Side-chain changes in a minibinder directed at an SRPBCC family protein

The target is an SRPBCC family protein, of which the sequence used here may cover a single domain.

Target sequence: MKNHDVQSVNIAASPEKVFDYIAKPENLPNWTRAFKKADQKSALLITPEGELQIDLETRVDANSGTIDWYMTMPDGTVGTAFSRVTEDGDGQAIYSFVLMAPPVPLEMVEGALSAQIGQLADELKKLQQILN

The site combines a helix, several strand residues and the neighboring loops. The helix offers a low, mostly nonpolar surface at Gly111, Ala112 and Ala115, next to Met108 and a proline-rich loop running from Pro102 to Pro105. Ala34, Phe35, Leu45, Ile46 and Met73 add further hydrophobic surface, while Arg33, Glu49, Asp75, Glu107 and Asp122 supply charges.

The binder is a 73-residue, three-helix minibinder with this starting sequence: SNVPDELLTPEEREARMKRLLLYMQVALFFSDDPEQILRLFAKYVEKHLPRNREEFLRKARRMAARQKERFAQ

Predicted complex (target, then binder):
């Protein structure tokens, strides 16, 4: 059972510029569809039932280029996403993103994940457009 | 949890339905395929929470329709 998807984009900017942009949670609304607002401790999501406040922890390591998110839902369940900025060998960036299935019952994990893959691809393309 | 629906109190079924609606809300939020998400949750509730099936599906269909409209702008 696959509970994750990995996508990447090449970005025509320095790894440092790409990392600095993504590492600031306040920039999440600019390239993600999911977030209306975000800061270092929380985020506001726009959902079909209205706005949803969640806890958001952004864990960054500039030395490794990693940016990881831990999102705590109102019922206490935790969603995660993991990402990394890497140099492409010519001074530009590769941004890789590990999309984790949402916190759904196990028998729904693969189907729910497959329904997210297209949106992530669109979001990474938007990010690329912003930073290129 | 794997507790069968018939062993739950009405309050426990309601809580389970609310949690399932929250899960669906989150899954829809990250999805470009709200019809697929609706199908997954419809199948799940039919199997695991049949006593709340109609109420769940009413709310779930409304959620999916709203997300489809948001996605279309």
């Amino acid at each position: 059972m696959k509970n994750h998807d990995v996508q990447s984009v090449n970005i025509a900017a320095s790894p440092e510029k790409v990392f600095d942009y993504i590492a600031k949670p306040e920039n999440l609304p600019n390239w993600t569809r999911a977030f209306k607002k975000a800061d270092q401790k929380s985020a506001l999501l726009i959902t079909p039932e209205g706005e949803l406040q969640i806890d958001l922890e952004t864990r960054v390591d500039a030395n490794s280029g990693t940016i990881d998110w831990y999102m705590t839902m109102p019922d206490g369940t935790v969603g995660t996403a993991f990402s990394r900025v890497t140099e492409d060998g010519d001074g530009q960036a590769i941004y890789s993103f590990v999309l984790m299935a949402p916190p759904v019952p196990l028998e729904m994990v693969e189907g729910a994940l497959s329904a997210q893959i297209g949106q992530l691809a669109d979001e990474l393309k938007k990010l690329q457009q912003i930073l290129n | 949890s794997n507790v069968p629906d018939e062993l739950l109190t009405p309050e426990e079924r309601e809580a389970r339905m609310k949690r399932l609606l929250l899960y669906m809300q989150v899954a829809l939020f990250f999805s470009d395929d709200p019809e697929q998400i609706l199908r997954l949750f419809a199948k799940y509730v039919e199997k695991h929470l049949p006593r709340n099936r109609e109420e769940f599906l009413r709310k779930a269909r409304r959620m999916a329709a709203r997300q489809k409209e948001r996605f279309a702008q």

All structures and outcomes described here are computed predictions, and none is measured. Each mutant is compared with the template, meaning the best design so far, which at first is the starting sequence. All changes are in the binder.

Leu40Tyr, in helix 2, is strongly disfavored by the calculation. Leu40 lies against target Gly111, whereas the tyrosine mutant cannot be placed with confidence. Glycine lets a neighboring helix approach closely, and there is probably no room for a large ring.

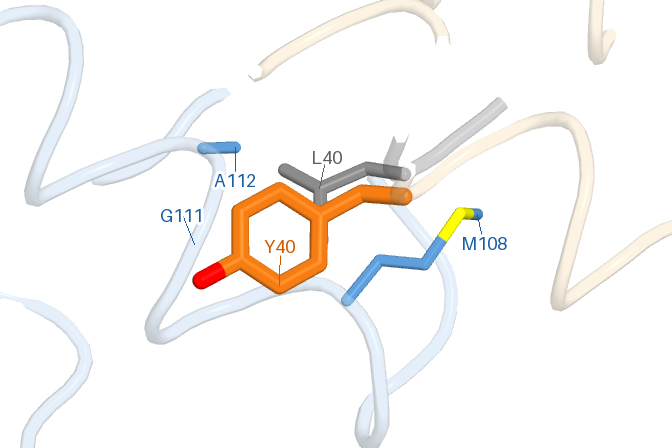
Leu40Tyr, with the old side chain in gray, the new one in orange and target Met108, Gly111 and Ala112 in blue. The close-ups each come from a single predicted structure, whose polar contacts are dashed; the text follows the consensus of the predictions, so the two can differ.

With Tyr44Asn, one turn further along, the modelled interaction gets much weaker. Tyr44 covers target Pro105, Glu107 and Met108, and no reliable complex is obtained with asparagine. A short polar amide presumably cannot replace the broad face of the ring.

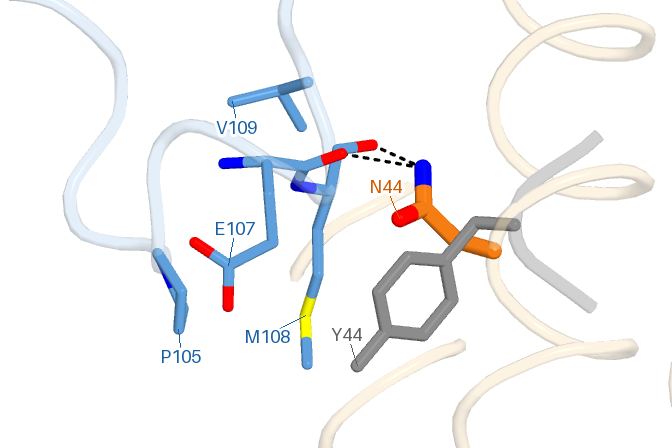
Tyr44Asn beside target Pro105, Glu107, Met108 and Val109.

Ala27Phe, in helix 1, weakens the modelled interaction. Ala27 only grazes target Pro102, and phenylalanine leaves the binder's position uncertain. A light contact need not mean spare room, and the ring may crowd the target.

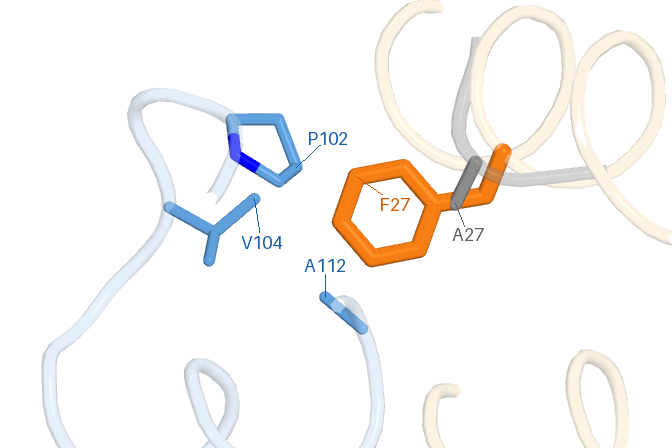
Ala27Phe with target Pro102, Val104 and Ala112.

Asp32Leu, in the loop after helix 1, is disfavored. Asp32 rests on target Gly118 and shares a backbone-to-backbone hydrogen bond with Ala115, but also lies near the like charge of target Asp122. Leucine removes that charge yet yields no dependable arrangement, so aspartate's role in shaping the loop may outweigh any repulsion.

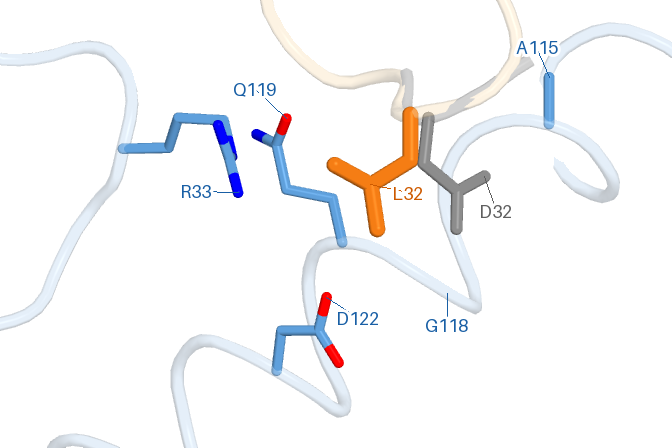
Asp32Leu near target Ala115, Gly118, Gln119 and Asp122.

The adjacent change, Asp33Ile, also makes the predicted interaction weaker. Asp33 contacts target Ala115, and the mutant's contacts cannot be assigned with confidence. A hydrophobic, beta-branched residue may suit this loop poorly.

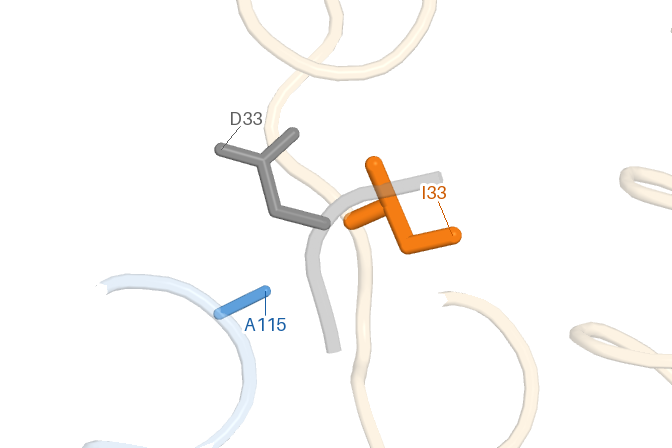
Asp33Ile next to target Ala115.

Arg19His, in helix 1, leaves the modelled interaction about the same. Either side chain only brushes target Asp75. Contacts appear elsewhere, including a salt bridge from binder Arg62 to target Glu49, but bring no net benefit, and the change is not kept.

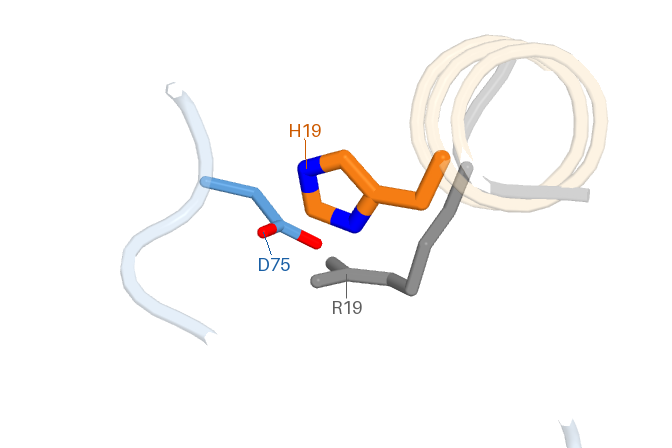
Arg19His and target Asp75.

Phe29Arg, at the end of helix 1, is neither favored nor disfavored. Phe29 sits against target Ala34, Leu45 and Ile46. Of these, arginine retains only Ala34, but it adds a hydrogen bond to the backbone of target Arg33, and binder Phe30 gains target Phe35 and Leu45. Meanwhile binder Asp32 loses its bond to target Ala115, and binder Ile37 leaves Ala112. Gains and losses appear to cancel, and the template stands.

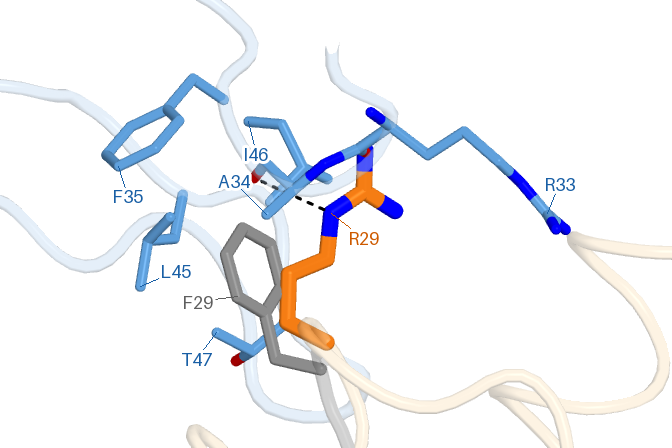
Phe29Arg among target Arg33, Ala34, Phe35, Leu45 and Ile46.

His48Tyr, in helix 2, makes no appreciable difference to the prediction. Both residues form a hydrogen bond with target Glu107, and tyrosine's additional packing on that glutamate seems to add little. Histidine stays.

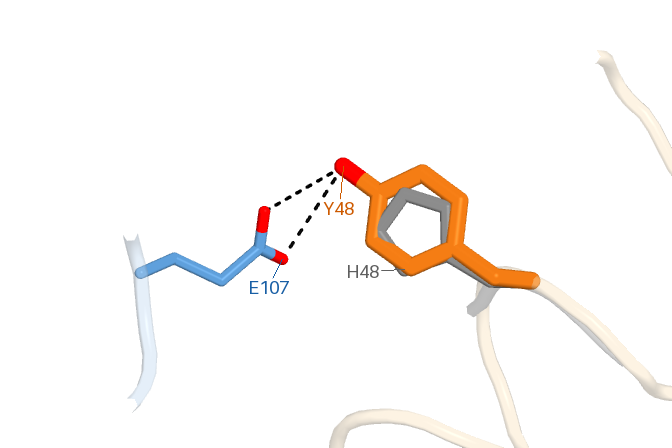
His48Tyr facing target Glu107.

For Leu22Phe, in helix 1, the calculation is again indifferent. Leucine contacts target Asp75, and the larger ring also reaches Met73 and Pro74. A wider footprint is evidently not enough here, and the change is set aside.

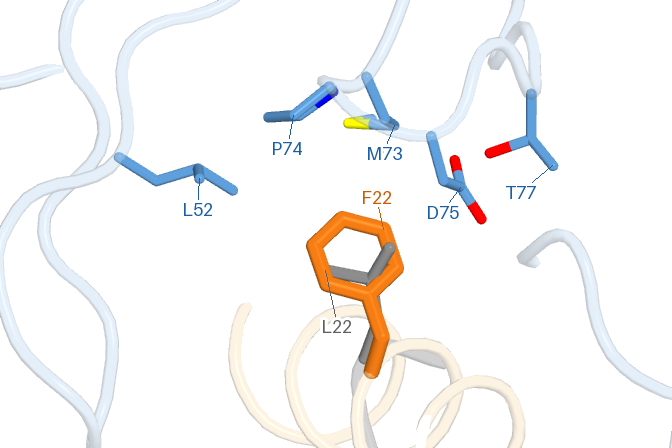
Leu22Phe with target Met73, Pro74 and Asp75.

Tyr44Met greatly weakens the modelled interaction. The contacts of Tyr44 with target Pro105, Glu107 and Met108 give way to an ill-defined complex. Taken with the asparagine mutant, this suggests that the position needs a flat, rigid ring and that hydrophobicity alone does not suffice.

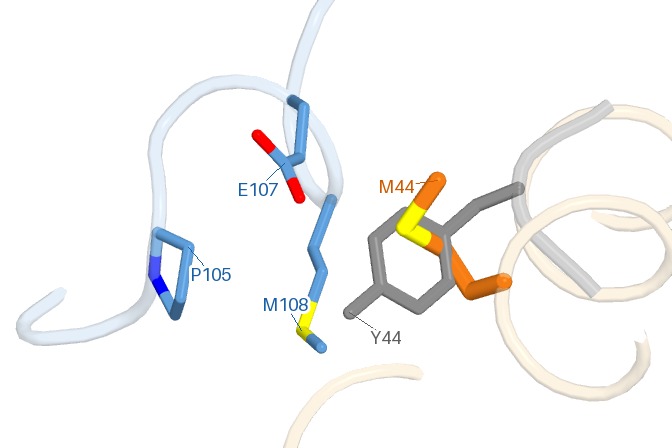
Tyr44Met beside target Pro105, Glu107 and Met108.

Gln67Met, in helix 3, is neutral in the calculation and is not retained. The two side chains are similar in length and both lean on target Pro48, a contact that apparently does not require the amide.

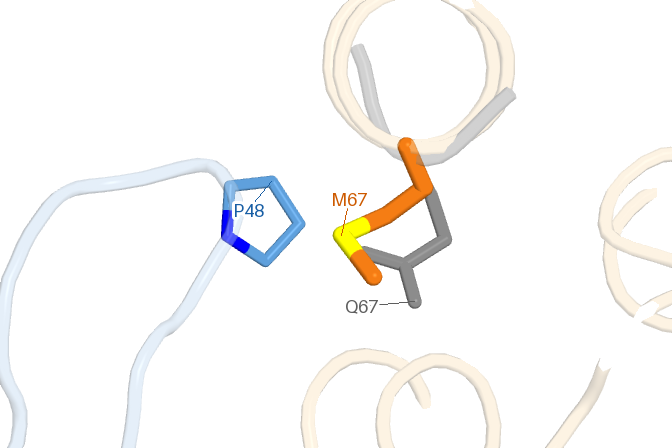
Gln67Met next to target Pro48.

Arg70Lys, also in helix 3, is disfavored. Arg70 lies against target Ile46 and donates a hydrogen bond to its backbone, while the lysine mutant has no trustworthy placement. Since the charge is conserved, the reach or shape of arginine probably matters in this template.

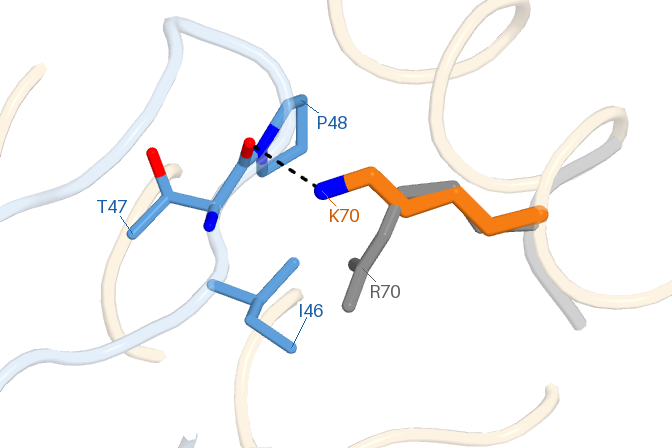
Arg70Lys with target Ile46, Thr47 and Pro48.

With Tyr23Asn, in helix 1, the modelled interaction gets stronger, and this mutant becomes the template. Tyrosine rests on target Val104 and Pro105, whereas asparagine forms a hydrogen bond to the backbone of Pro103. Binder Leu20, Val26 and Ala27 gain contacts with target Pro105, Pro103 and Pro102, respectively, although binder Phe29 loses Ile46. The smaller side chain likely lets helix 1 settle against the proline-rich loop.

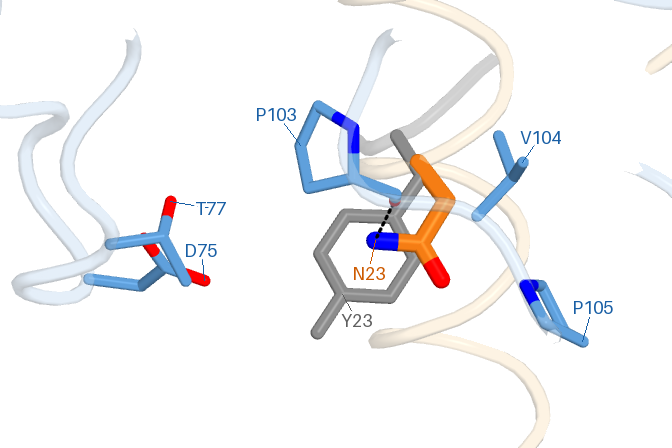
Tyr23Asn near target Asp75, Pro103, Val104 and Pro105.

On this template, Phe71Leu in helix 3 is disfavored by the calculation. Leucine still touches target Arg33, but binder Ala27 loses a backbone hydrogen bond to target Gln116, and binder Gln36 parts from target Ala115. An aromatic ring is generally a good partner for arginine, and removing it may shift the binder as a whole.

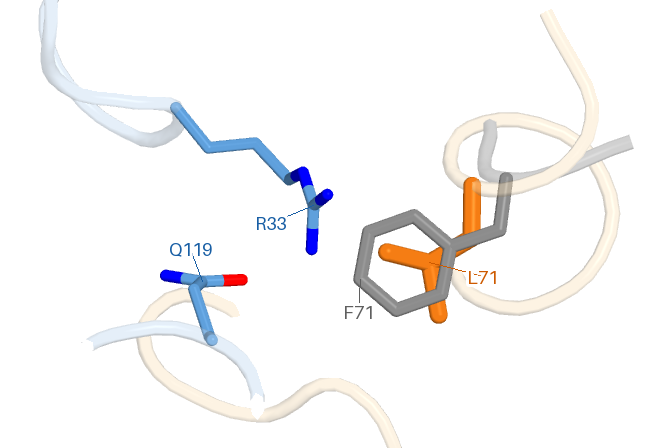
Phe71Leu with target Arg33 and Gln119.

Gln67Glu gives a weaker predicted interaction. Glutamate keeps the contact with target Pro48 and adds a salt bridge to Arg33, while the bond from binder Ala27 to target Gln116 is again lost. The new ion pair may not repay that loss or the cost of desolvating a carboxylate.

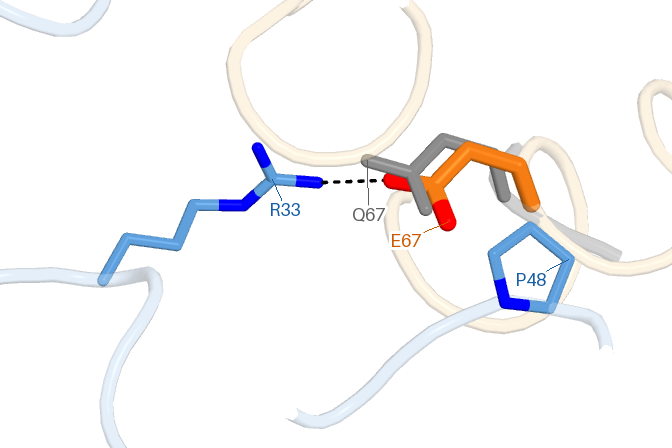
Gln67Glu alongside target Arg33 and Pro48.

Phe29Ala is strongly favored and is carried forward with Tyr23Asn. In the preceding template, Phe29 contacts target Leu45, Thr47 and Leu52. Alanine keeps Thr47 and the backbone hydrogen bond to target Gln119. Binder Phe30 now reaches target Phe35 and Leu45, and binder Arg70 bonds to the backbone of target Arg33, although binder Val26 and Gln67 lose Pro103 and Pro48. Removing one ring plausibly lets its neighbor seat better. Phe30 makes the same gains in the neutral Phe29Arg mutant, however, so alanine's small size or the presence of Asn23 probably matters too.

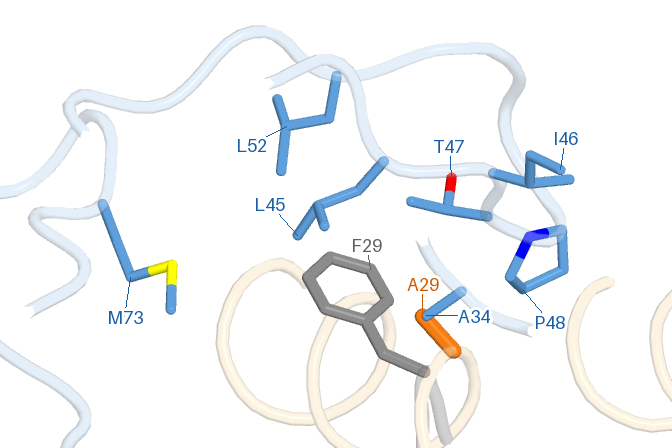
Phe29Ala among target Ala34, Leu45, Ile46, Thr47 and Leu52.

Asn23Gln leaves the prediction essentially unchanged, and asparagine remains. In the current template Asn23 only skims target Asp75 and Pro103 to Pro105, while the longer glutamine restores the hydrogen bond to the Pro103 backbone. The earlier benefit at this position may therefore owe more to removing tyrosine's bulk than to that bond.

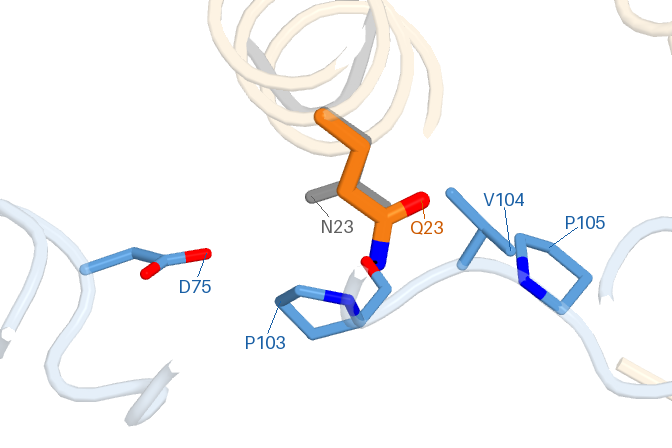
Asn23Gln near target Asp75, Pro103, Val104 and Pro105.

After Arg70Ile, the modelled interaction is about as strong as before, and the change is not adopted. Both residues contact target Ile46. Isoleucine gives up arginine's hydrogen bond to the backbone of target Arg33, but it removes a pairing of like charges, and the binder backbone at positions 70 and 71 bonds to Arg33 instead. Lysine would keep that positive charge, though its different outcome arises on an earlier template and is not directly comparable.

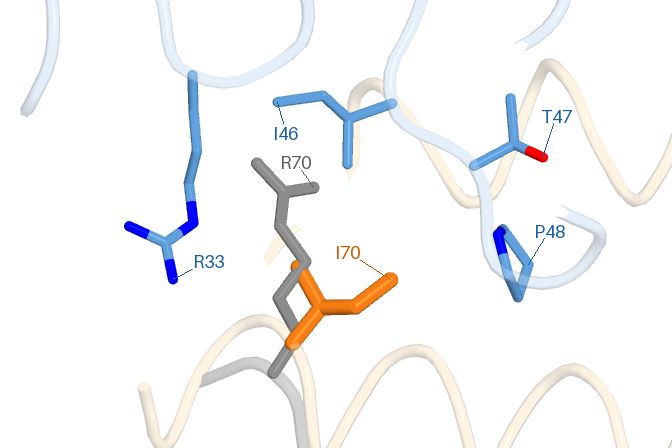
Arg70Ile with target Arg33, Ile46, Thr47 and Pro48.

The best design overall carries Tyr23Asn and Phe29Ala. It is strongly favored over the starting design, and its interface is predicted with confidence.

Final sequence: SNVPDELLTPEEREARMKRLLLNMQVALAFSDDPEQILRLFAKYVEKHLPRNREEFLRKARRMAARQKERFAQ

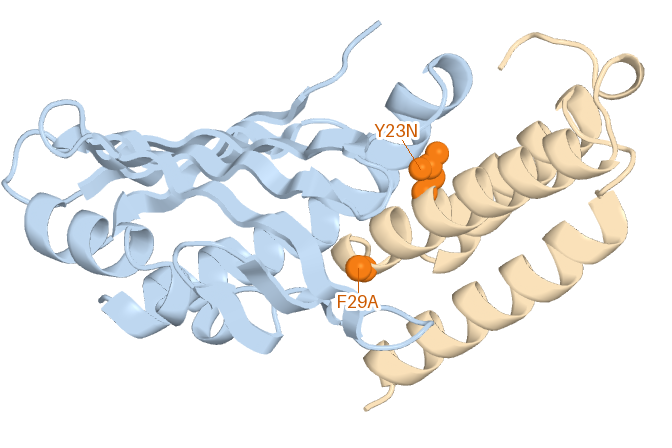
The final complex, with the target in pale blue, the binder in pale orange and the side chains from Tyr23Asn and Phe29Ala as orange spheres.

The predictions favor a binder whose helix 2 fits closely along the target helix. This calls for aliphatic side chains at binder positions 37 and 40 over target Gly111, Ala112 and Ala115, tyrosine at 44 across Pro105, Glu107 and Met108, and a hydrogen-bonding histidine or tyrosine at 48. In helix 1, they favor alanine at 27 and an amide side chain at 23 beside the proline-rich loop, along with alanine at 29, next to a Phe30 that reaches target Ala34, Phe35 and Leu45. Helix 3 does better with phenylalanine than leucine at 71, against target Arg33, and in the final design accepts arginine or isoleucine at 70, against Ile46.

The calculation argues against large rings at binder positions 23, 27, 29 and 40, loss of the ring at 44, hydrophobic replacements for the loop aspartates at 32 and 33, glutamate at 67 and, at least in the starting design, lysine at 70. At this site, trimming bulky helix 1 side chains so that their neighbors can pack appears to do more for predicted binding than adding a contact or a salt bridge.